The target was a DinB-like domain-containing protein from Chloroflexota, and the sequence used may represent just one domain of it.

Target sequence: MQQPRPVPELMQEMADFATAVSHALSSPETNWDWRPAPQEWNLTELCCHLRDVEREVHQLRFQNMIVEENTFISGATPDNWVAERGYRLENGRAALQAFLQLRQETLDLLTGLDDALWQRQGRHAFFGPTSMHELLNLVVDHDEAHWQQVQMLVNGGQLAGDGVPPYQTSPHGSNHHQTRKQKTQESGN

The starting design was a 64-residue minibinder: MREYEYDILGRTFKIPAPTRQQALAAALMIRVLIEKYGLDDLSDDDLIELADDIIEKYGLSSDF

Co-folded model of the target and the binder:
Amino acid sequence: MQQPRPVPELMQEMADFATAVSHALSSPETNWDWRPAPQEWNLTELCCHLRDVEREVHQLRFQNMIVEENTFISGATPDNWVAERGYRLENGRAALQAFLQLRQETLDLLTGLDDALWQRQGRHAFFGPTSMHELLNLVVDHDEAHWQQVQMLVNGGQLAGDGVPPYQTSPHGSNHHQTRKQKTQESGN
Amino acid sequence: MREYEYDILGRTFKIPAPTRQQALAAALMIRVLIEKYGLDDLSDDDLIELADDIIEKYGLSSDF
């Protein structure tokens, strides 16, 4: 049995991810619509996903855990929302700003909670008994994976705008360790 | 089928998947299988297969 990374470290990683994404997408030249292939997300869709998952999955789970022991933690399928909610038609920068505001709200919600609350258990639809600390670890793992995606989309969109042929993910290209180091020392990813 | 590469807890996994989102779901499931269930002694291929089976059986996405 393994323990999640310490709560203060995980919360710092959440804050750092938000900072890193905000900085990576700050240019007026950000290519919100570029995608590496028709089935892949663009930055607009990714930011809408981050926004809605923050509000409807992360915050809801934490809020329920704060008020009730052994609460049910429903499974979620937010990947379906990309098409169902028409993310590609939204304004990406507005979605980014909404995510950044929601992430700050999440961090505020989690600040100052005592250790007993972090060990409080809920019933995850798939994993069974799951602590609030374990849920926090899942949020950070999810952020780390999406930071890799943000970096790929920014780089590919910039090369496409400069007239360079579209970047392709190399078989060895993605690196959670590298993304984590940048994010963690470390950004909001 | 494309392969997506993830470094998970010091191991490098090459995950074949039809989409990046499906590869991401598998990568996050592998992390859970190791961290929560202690299955770090399974081979990379066995972990990928188990993650894929669980994701398919329960209809999971990357935000489980």
């Amino acid at each position: 049995m393994q323990q999640p990374r310490p709560v203060p470290e995980l919360m710092q990683e959440m804050a750092d991810f938000a900072t890193a994404v905000s900085h990576a997408l700050s240019s007026p030249e950000t290519n919100w619509d570029w995608r590496p292939a028709p089935q892949e997300w663009n930055l607009t869709e990714l930011c809408c996903h981050l926004r809605d998952v923050e509000r409807e999955v992360h915050q809801l789970r934490f809020q329920n855990m704060i008020v009730e022991e052994n609460t049910f933690i429903s499974g979620a399928t937010p990947d379906n929302w990309v098409a169902e909610r028409g993310y590609r038609l939204e304004n990406g920068r507005a979605a980014l700003q909404a995510f950044l505001q929601l992430r700050q709200e999440t961090l505020d919600l989690l600040t100052g909670l005592d250790d007993a609350l972090w060990q409080r258990q809920g019933r995850h639809a798939f994993f069974g008994p799951t602590s609030m600390h374990e849920l926090l670890n899942l949020v950070v793992d999810h952020d780390e994976a999406h930071w890799q995606q943000v970096q790929m989309l920014v780089n590919g969109g910039q090369l496409a705008g400069d007239g360079v042929p579209p970047y392709q993910t190399s078989p060895h290209g993605s690196n959670h360790h590298q993304t984590r180091k940048q994010k963690t020392q470390e950004s909001g990813n | 089928m494309r392969e997506y590469e993830y470094d998970i807890l010091g191991r490098t996994f090459k995950i074949p998947a039809p989409t990046r989102q499906q590869a991401l779901a598998a990568a996050l499931m592998i992390r859970v299988l190791i961290e929560k269930y202690g299955l770090d002694d399974l081979s990379d291929d066995d972990l990928i297969e188990l993650a894929d089976d669980i994701i398919e059986k329960y209809g999971l996405s990357s935000d489980f």

The site centred on a helical stretch of the target from Glu134 to Met152, flanked by loops carrying Glu40, Trp41, Phe126 and Phe127. The binder's first helix lay along this surface, its second helix leaned on target Phe126, and its C-terminal tail reached target His49, Asp79 and His142.

All structures and effects on binding were computed rather than measured. Each mutant carried one substitution and was compared with the template, the best design up to that point.

## Mutant 1: I34V

I34V, in the binder's first helix, was predicted to be neutral. Ile34 had made a backbone hydrogen bond to target Gln2, whereas valine only grazed that residue. This link to the target's N-terminus apparently mattered little, and the starting design remained the template.

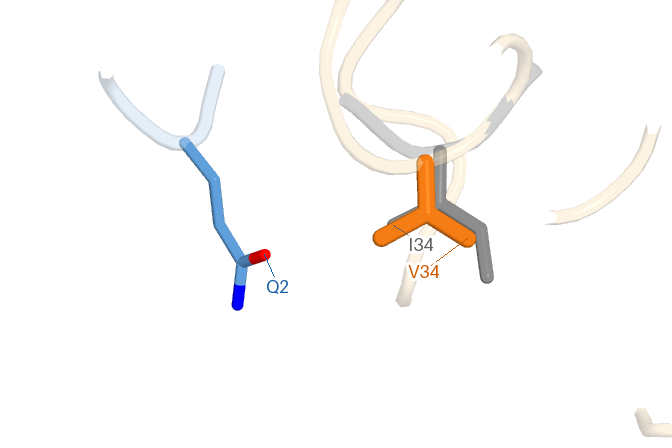
I34V beside target Gln2, with the old side chain in gray, the new one in orange and the target in blue. Dashes in these pictures mark polar contacts in a single prediction; some don't hold up in repeat predictions, and the text doesn't count them.

## Mutant 2: L28R

Predicted affinity was essentially unchanged by L28R, which was not kept. Leu28, midway along the first helix, had rested against target Asp141 and His142. Arginine formed a salt bridge with Asp141, hydrogen-bonded to the backbone of Leu138 and contacted His142 and Ala145. However, the binder shifted and its Lys36 and Tyr37 lost contacts with the target's Phe127 loop, which may have cancelled the gain.

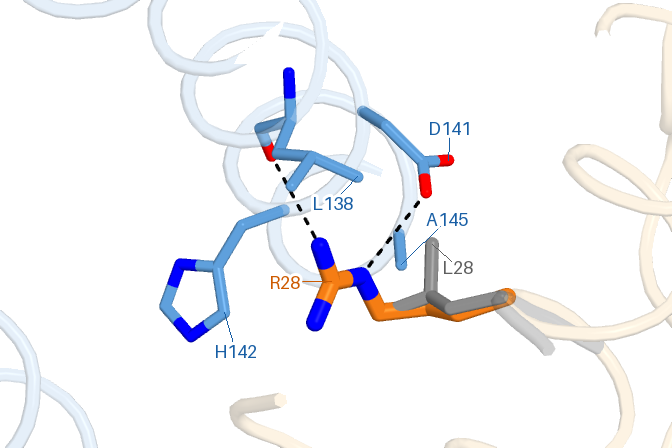
L28R with target Leu138, Asp141, His142 and Ala145.

## Mutant 3: D7A

D7A came out level with the template in the prediction and was set aside. Neither aspartate nor alanine at this position in the binder's first strand made a lasting contact with the target, so removing the charge probably had little to disturb.

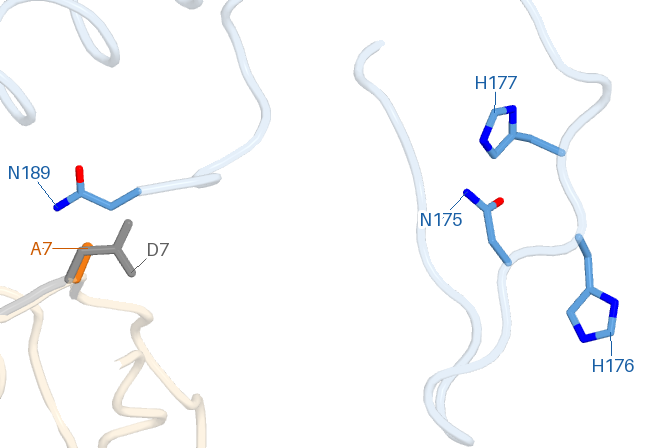
D7A with target Asn175, His176, His177 and Asn189.

## Mutant 4: L28H

L28H was predicted to be deleterious and was dropped. Histidine lay against target Asp141 and His142, as leucine had. Among the changes elsewhere, binder Arg31 lost its salt bridge to target Glu144, Met29 left target Phe127, and Lys36 lost its hydrogen bond to target Pro129. A rigid, polar ring may have fitted poorly enough to unsettle other residues along the helix.

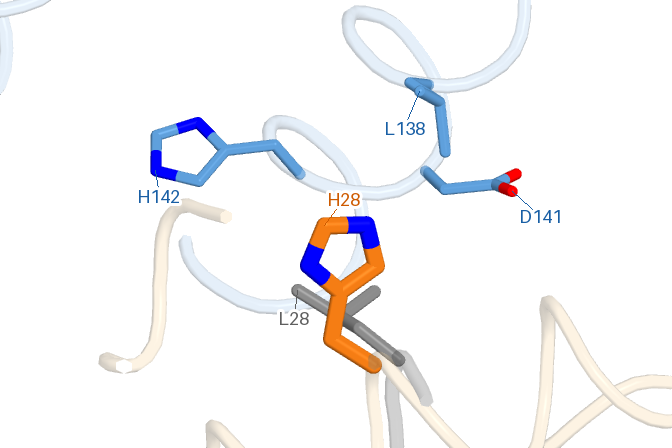
L28H with target Leu138, Asp141 and His142.

## Mutant 5: R20V

R20V made no appreciable difference to predicted affinity, so the template stood. Arg20, at the start of the first helix, had formed a salt bridge with target Glu40 and lain across Gln149 and Met152. Valine gave up the salt bridge and Met152, but stayed against Glu40 and Gln149 and bonded to Glu40 through its backbone. The positive charge therefore seemed dispensable.

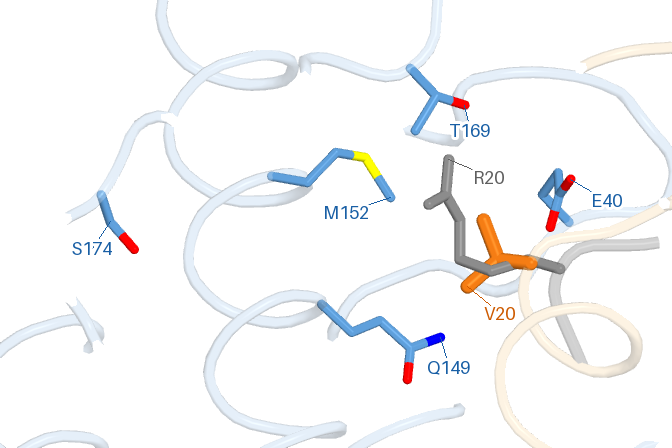
R20V with target residues including Glu40, Gln149 and Met152.

## Mutant 6: L24Y

Predicted affinity decreased sharply with L24Y, and leucine was retained. Leu24 had sat on target Ala145, where the first helix met the target's helix. Tyrosine added a hydrogen bond to the Ala145 backbone and reached His146 and Gln149, but the binder changed position. The large ring probably could not fit without displacing the helix, a cost its extra contacts did not repay.

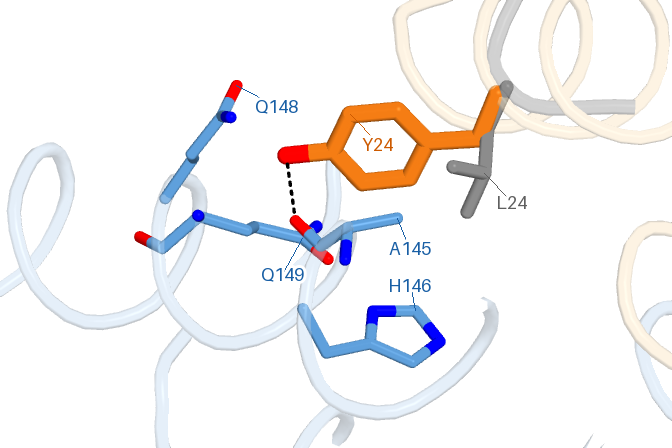
L24Y with target Ala145, His146, Gln148 and Gln149.

## Mutant 7: K36I

K36I came out far behind in the prediction and was discarded. Near the end of the first helix, Lys36 had lain along target Phe127, hydrogen-bonded to the Pro129 backbone and paired with Glu134. Isoleucine lost all of this and contacted only target Met1. A short, branched hydrocarbon offers neither the reach nor the charged tip of lysine, which likely explained the loss.

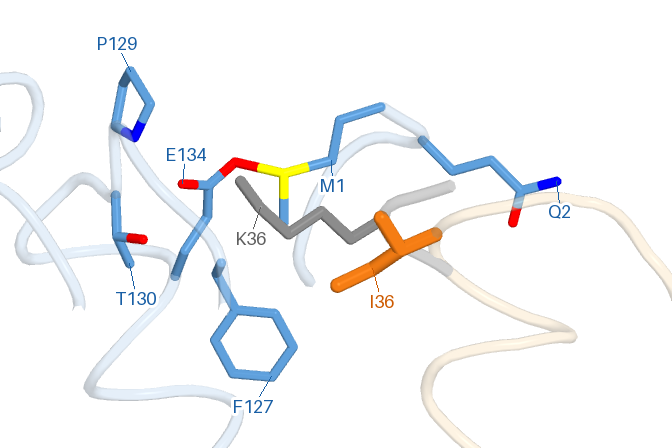
K36I with target residues including Met1, Phe127, Pro129 and Glu134.

## Mutant 8: E5I

The prediction for E5I was neutral, leaving the template as it was. Glu5, on the first strand, had only brushed target Gln148, and isoleucine did the same. A hydrophobic side chain apparently found nothing to bury itself against at this edge of the interface.

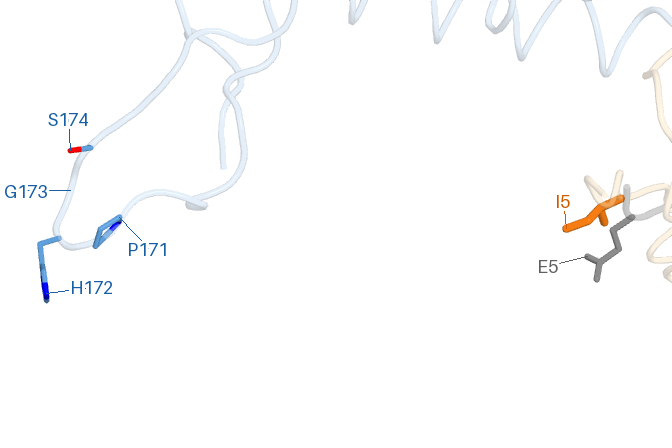
E5I with target Pro171, His172, Gly173 and Ser174.

## Mutant 9: E35R

Predicted affinity increased with E35R, and this mutant became the template. Glu35, in the first helix, had hydrogen-bonded to target Asn137 but held its negative charge close to target Asp141. Arginine formed a salt bridge with Asp141, rested against Asn137 and Gln2, and preserved the backbone hydrogen bond to Gln2. Turning a repulsion into an attraction was the most likely source of the gain.

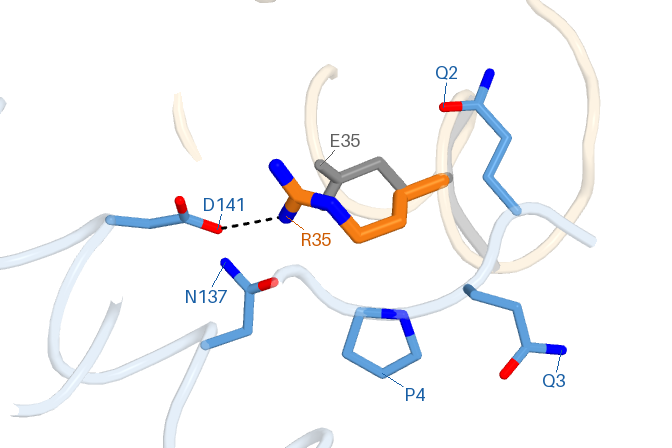
E35R with target Gln2, Gln3, Pro4, Asn137 and Asp141.

## Mutant 10: K36R

On the E35R template, K36R was predicted to be neutral and was not adopted. Arginine reproduced the lysine's contacts with target Phe127, Pro129 and Glu134, and added hydrogen bonds to Thr130 and the Phe127 backbone, while binder Tyr37 lost its packing against Phe127. Set beside K36I, this suggested that length and positive charge were what counted here.

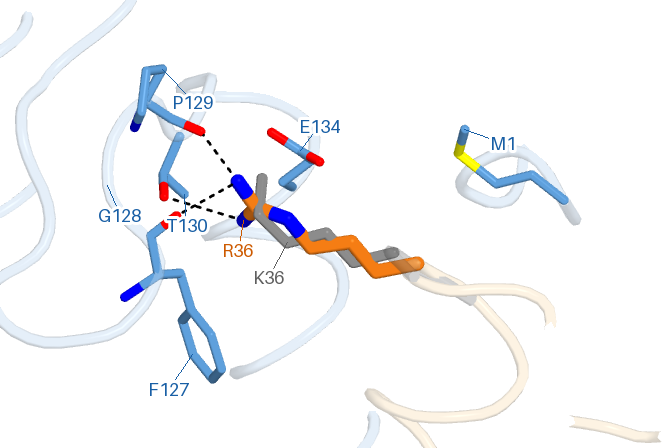
K36R with target residues including Phe127, Pro129, Thr130 and Glu134.

## Mutant 11: E5S

E5S left predicted affinity about where it was, so glutamate stayed. Glu5 had made only glancing contact with target Gln148 and Asn189, whereas serine formed a backbone hydrogen bond to Gln148. As with E5I, the identity of this side chain seemed unimportant.

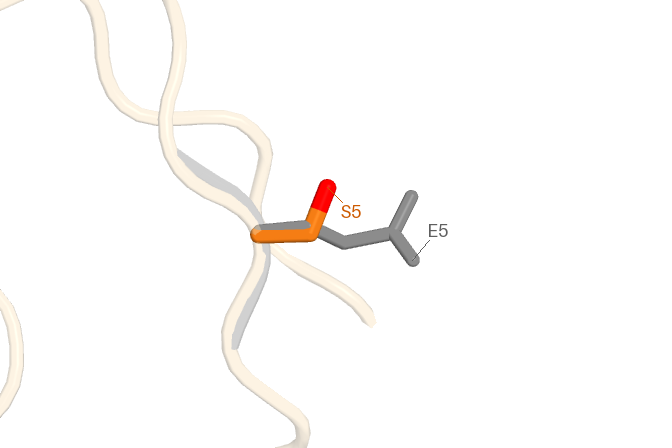
E5S, with the old binder laid onto the new pose and no target residue near enough to be drawn.

## Mutant 12: R20F

R20F finished roughly even with the template in the prediction and was not carried forward. Like valine, phenylalanine exchanged the salt bridge to target Glu40 for a backbone hydrogen bond, and held Gln149 while losing Met152. Binder Tyr4 gained a hydrogen bond to Glu40, and binder Gln21 came away from target Asp79. Hydrophobic bulk alone appeared to offer no advantage.

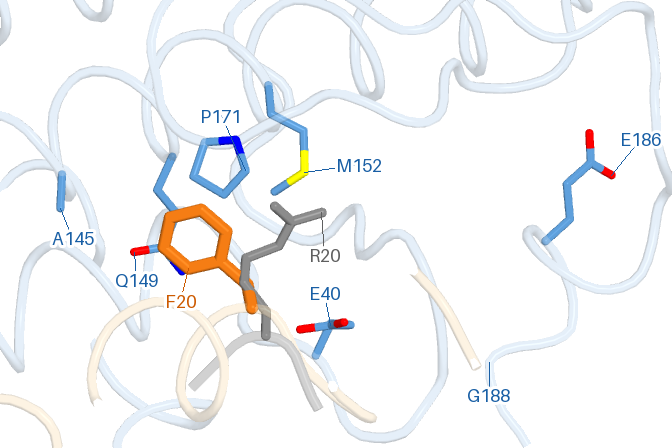
R20F with target residues including Glu40, Ala145, Gln149 and Met152.

## Mutant 13: Q21W

Q21W was predicted to be strongly deleterious and was rejected. Gln21, early in the first helix, had contacted target Trp41 and Asp79. Tryptophan kept Trp41 and traded Asp79 for His146 and Gln149. The contacts alone did not explain so large a drop, though the indole may have been too bulky for this partly polar space.

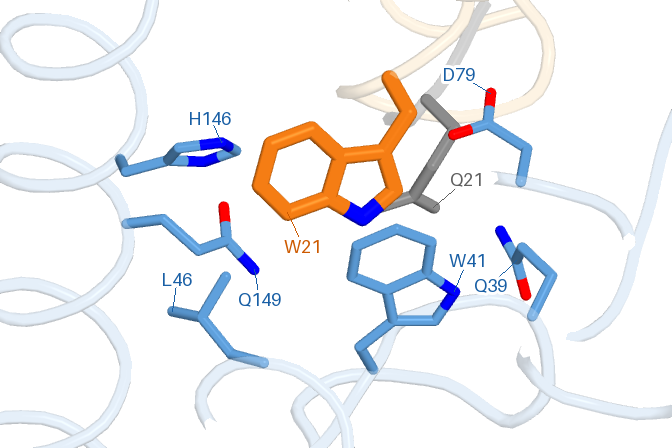
Q21W with target residues including Trp41, Asp79, His146 and Gln149.

## Mutant 14: L28H with Arg35 present

L28H, repeated on the E35R template, fell far behind in the prediction, and Leu28 again stayed. Histidine still met target Asp141 and His142, but binder Arg35 no longer lay against target Gln2, and binder Ser62 lost a backbone hydrogen bond to His142. These modest changes did not fully account for the penalty, but histidine was disfavored in both backgrounds.

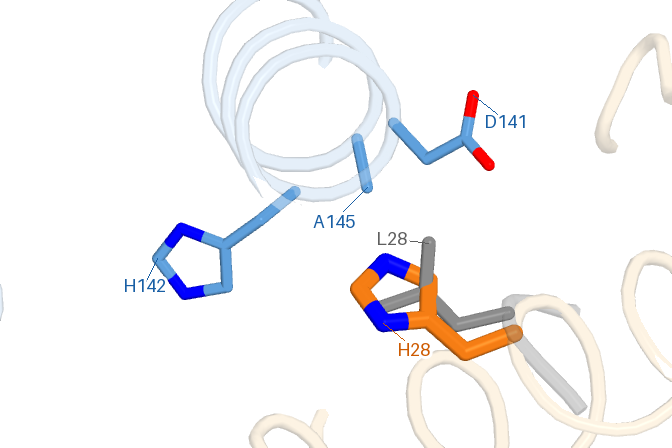
L28H with target Asp141, His142 and Ala145.

## Mutant 15: R20M

R20M came out ahead in the prediction and became the template. Methionine lost the salt bridge to target Glu40 and gained the backbone hydrogen bond seen with valine and phenylalanine. Unlike them, it retained arginine's contacts with both Gln149 and Met152, so a flexible, unbranched side chain may have allowed the best of both arrangements. Binder Tyr4, Glu5 and Thr19 also gained contacts with target Glu40, Gln148 and Gln39, respectively, while Gln21 left target Asp79.

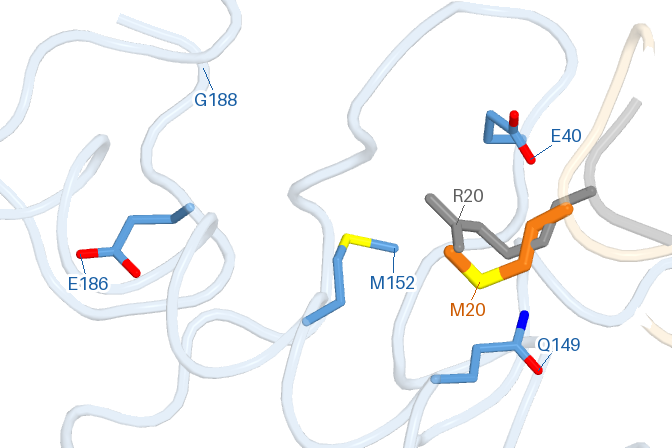
R20M with target residues including Glu40, Gln149 and Met152.

## The final design

The best design overall was E35R/R20M, which had higher predicted affinity than the start and a confidently modelled interface.

Final sequence: MREYEYDILGRTFKIPAPTMQQALAAALMIRVLIRKYGLDDLSDDDLIELADDIIEKYGLSSDF

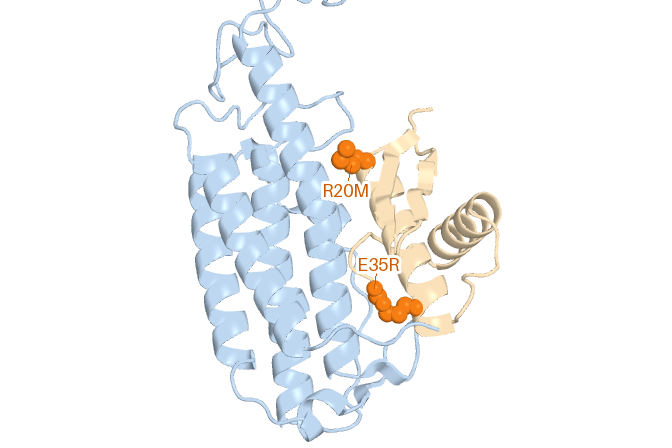
The final complex, with the target in pale blue, the binder in pale orange and the E35R/R20M side chains as orange spheres.

## What this target wanted from a binder

The predictions favored long, positively charged side chains where the first helix faced the target's acidic residues. Binder Arg31 paired with target Asp141 and Glu144, Arg35 with Asp141, and Lys36 with Glu134. Arginine served equally at position 36, whereas isoleucine there was strongly disfavored, and glutamate was the poorer choice at 35.

Earlier in that helix, the predictions favored side chains of moderate size: methionine at 20 against target Gln149 and Met152, glutamine at 21 beside Trp41, and leucines at 24 and 28 against the target's helix, with arginine tolerated at 28. The residues to avoid were tryptophan at 21, tyrosine at 24 and histidine at 28, all rings that lowered predicted affinity even where they added contacts.

The modelled interface also included binder Met29, Val32, Tyr37, Ile54, Tyr58, Leu60 and Phe64 clustered around target Phe126 and Phe127, and hydrogen bonds from binder Ser61, Ser62 and Asp63. These positions were never varied, so their preferences remained untested. Positions 5, 7 and 34 were indifferent to the substitutions tried.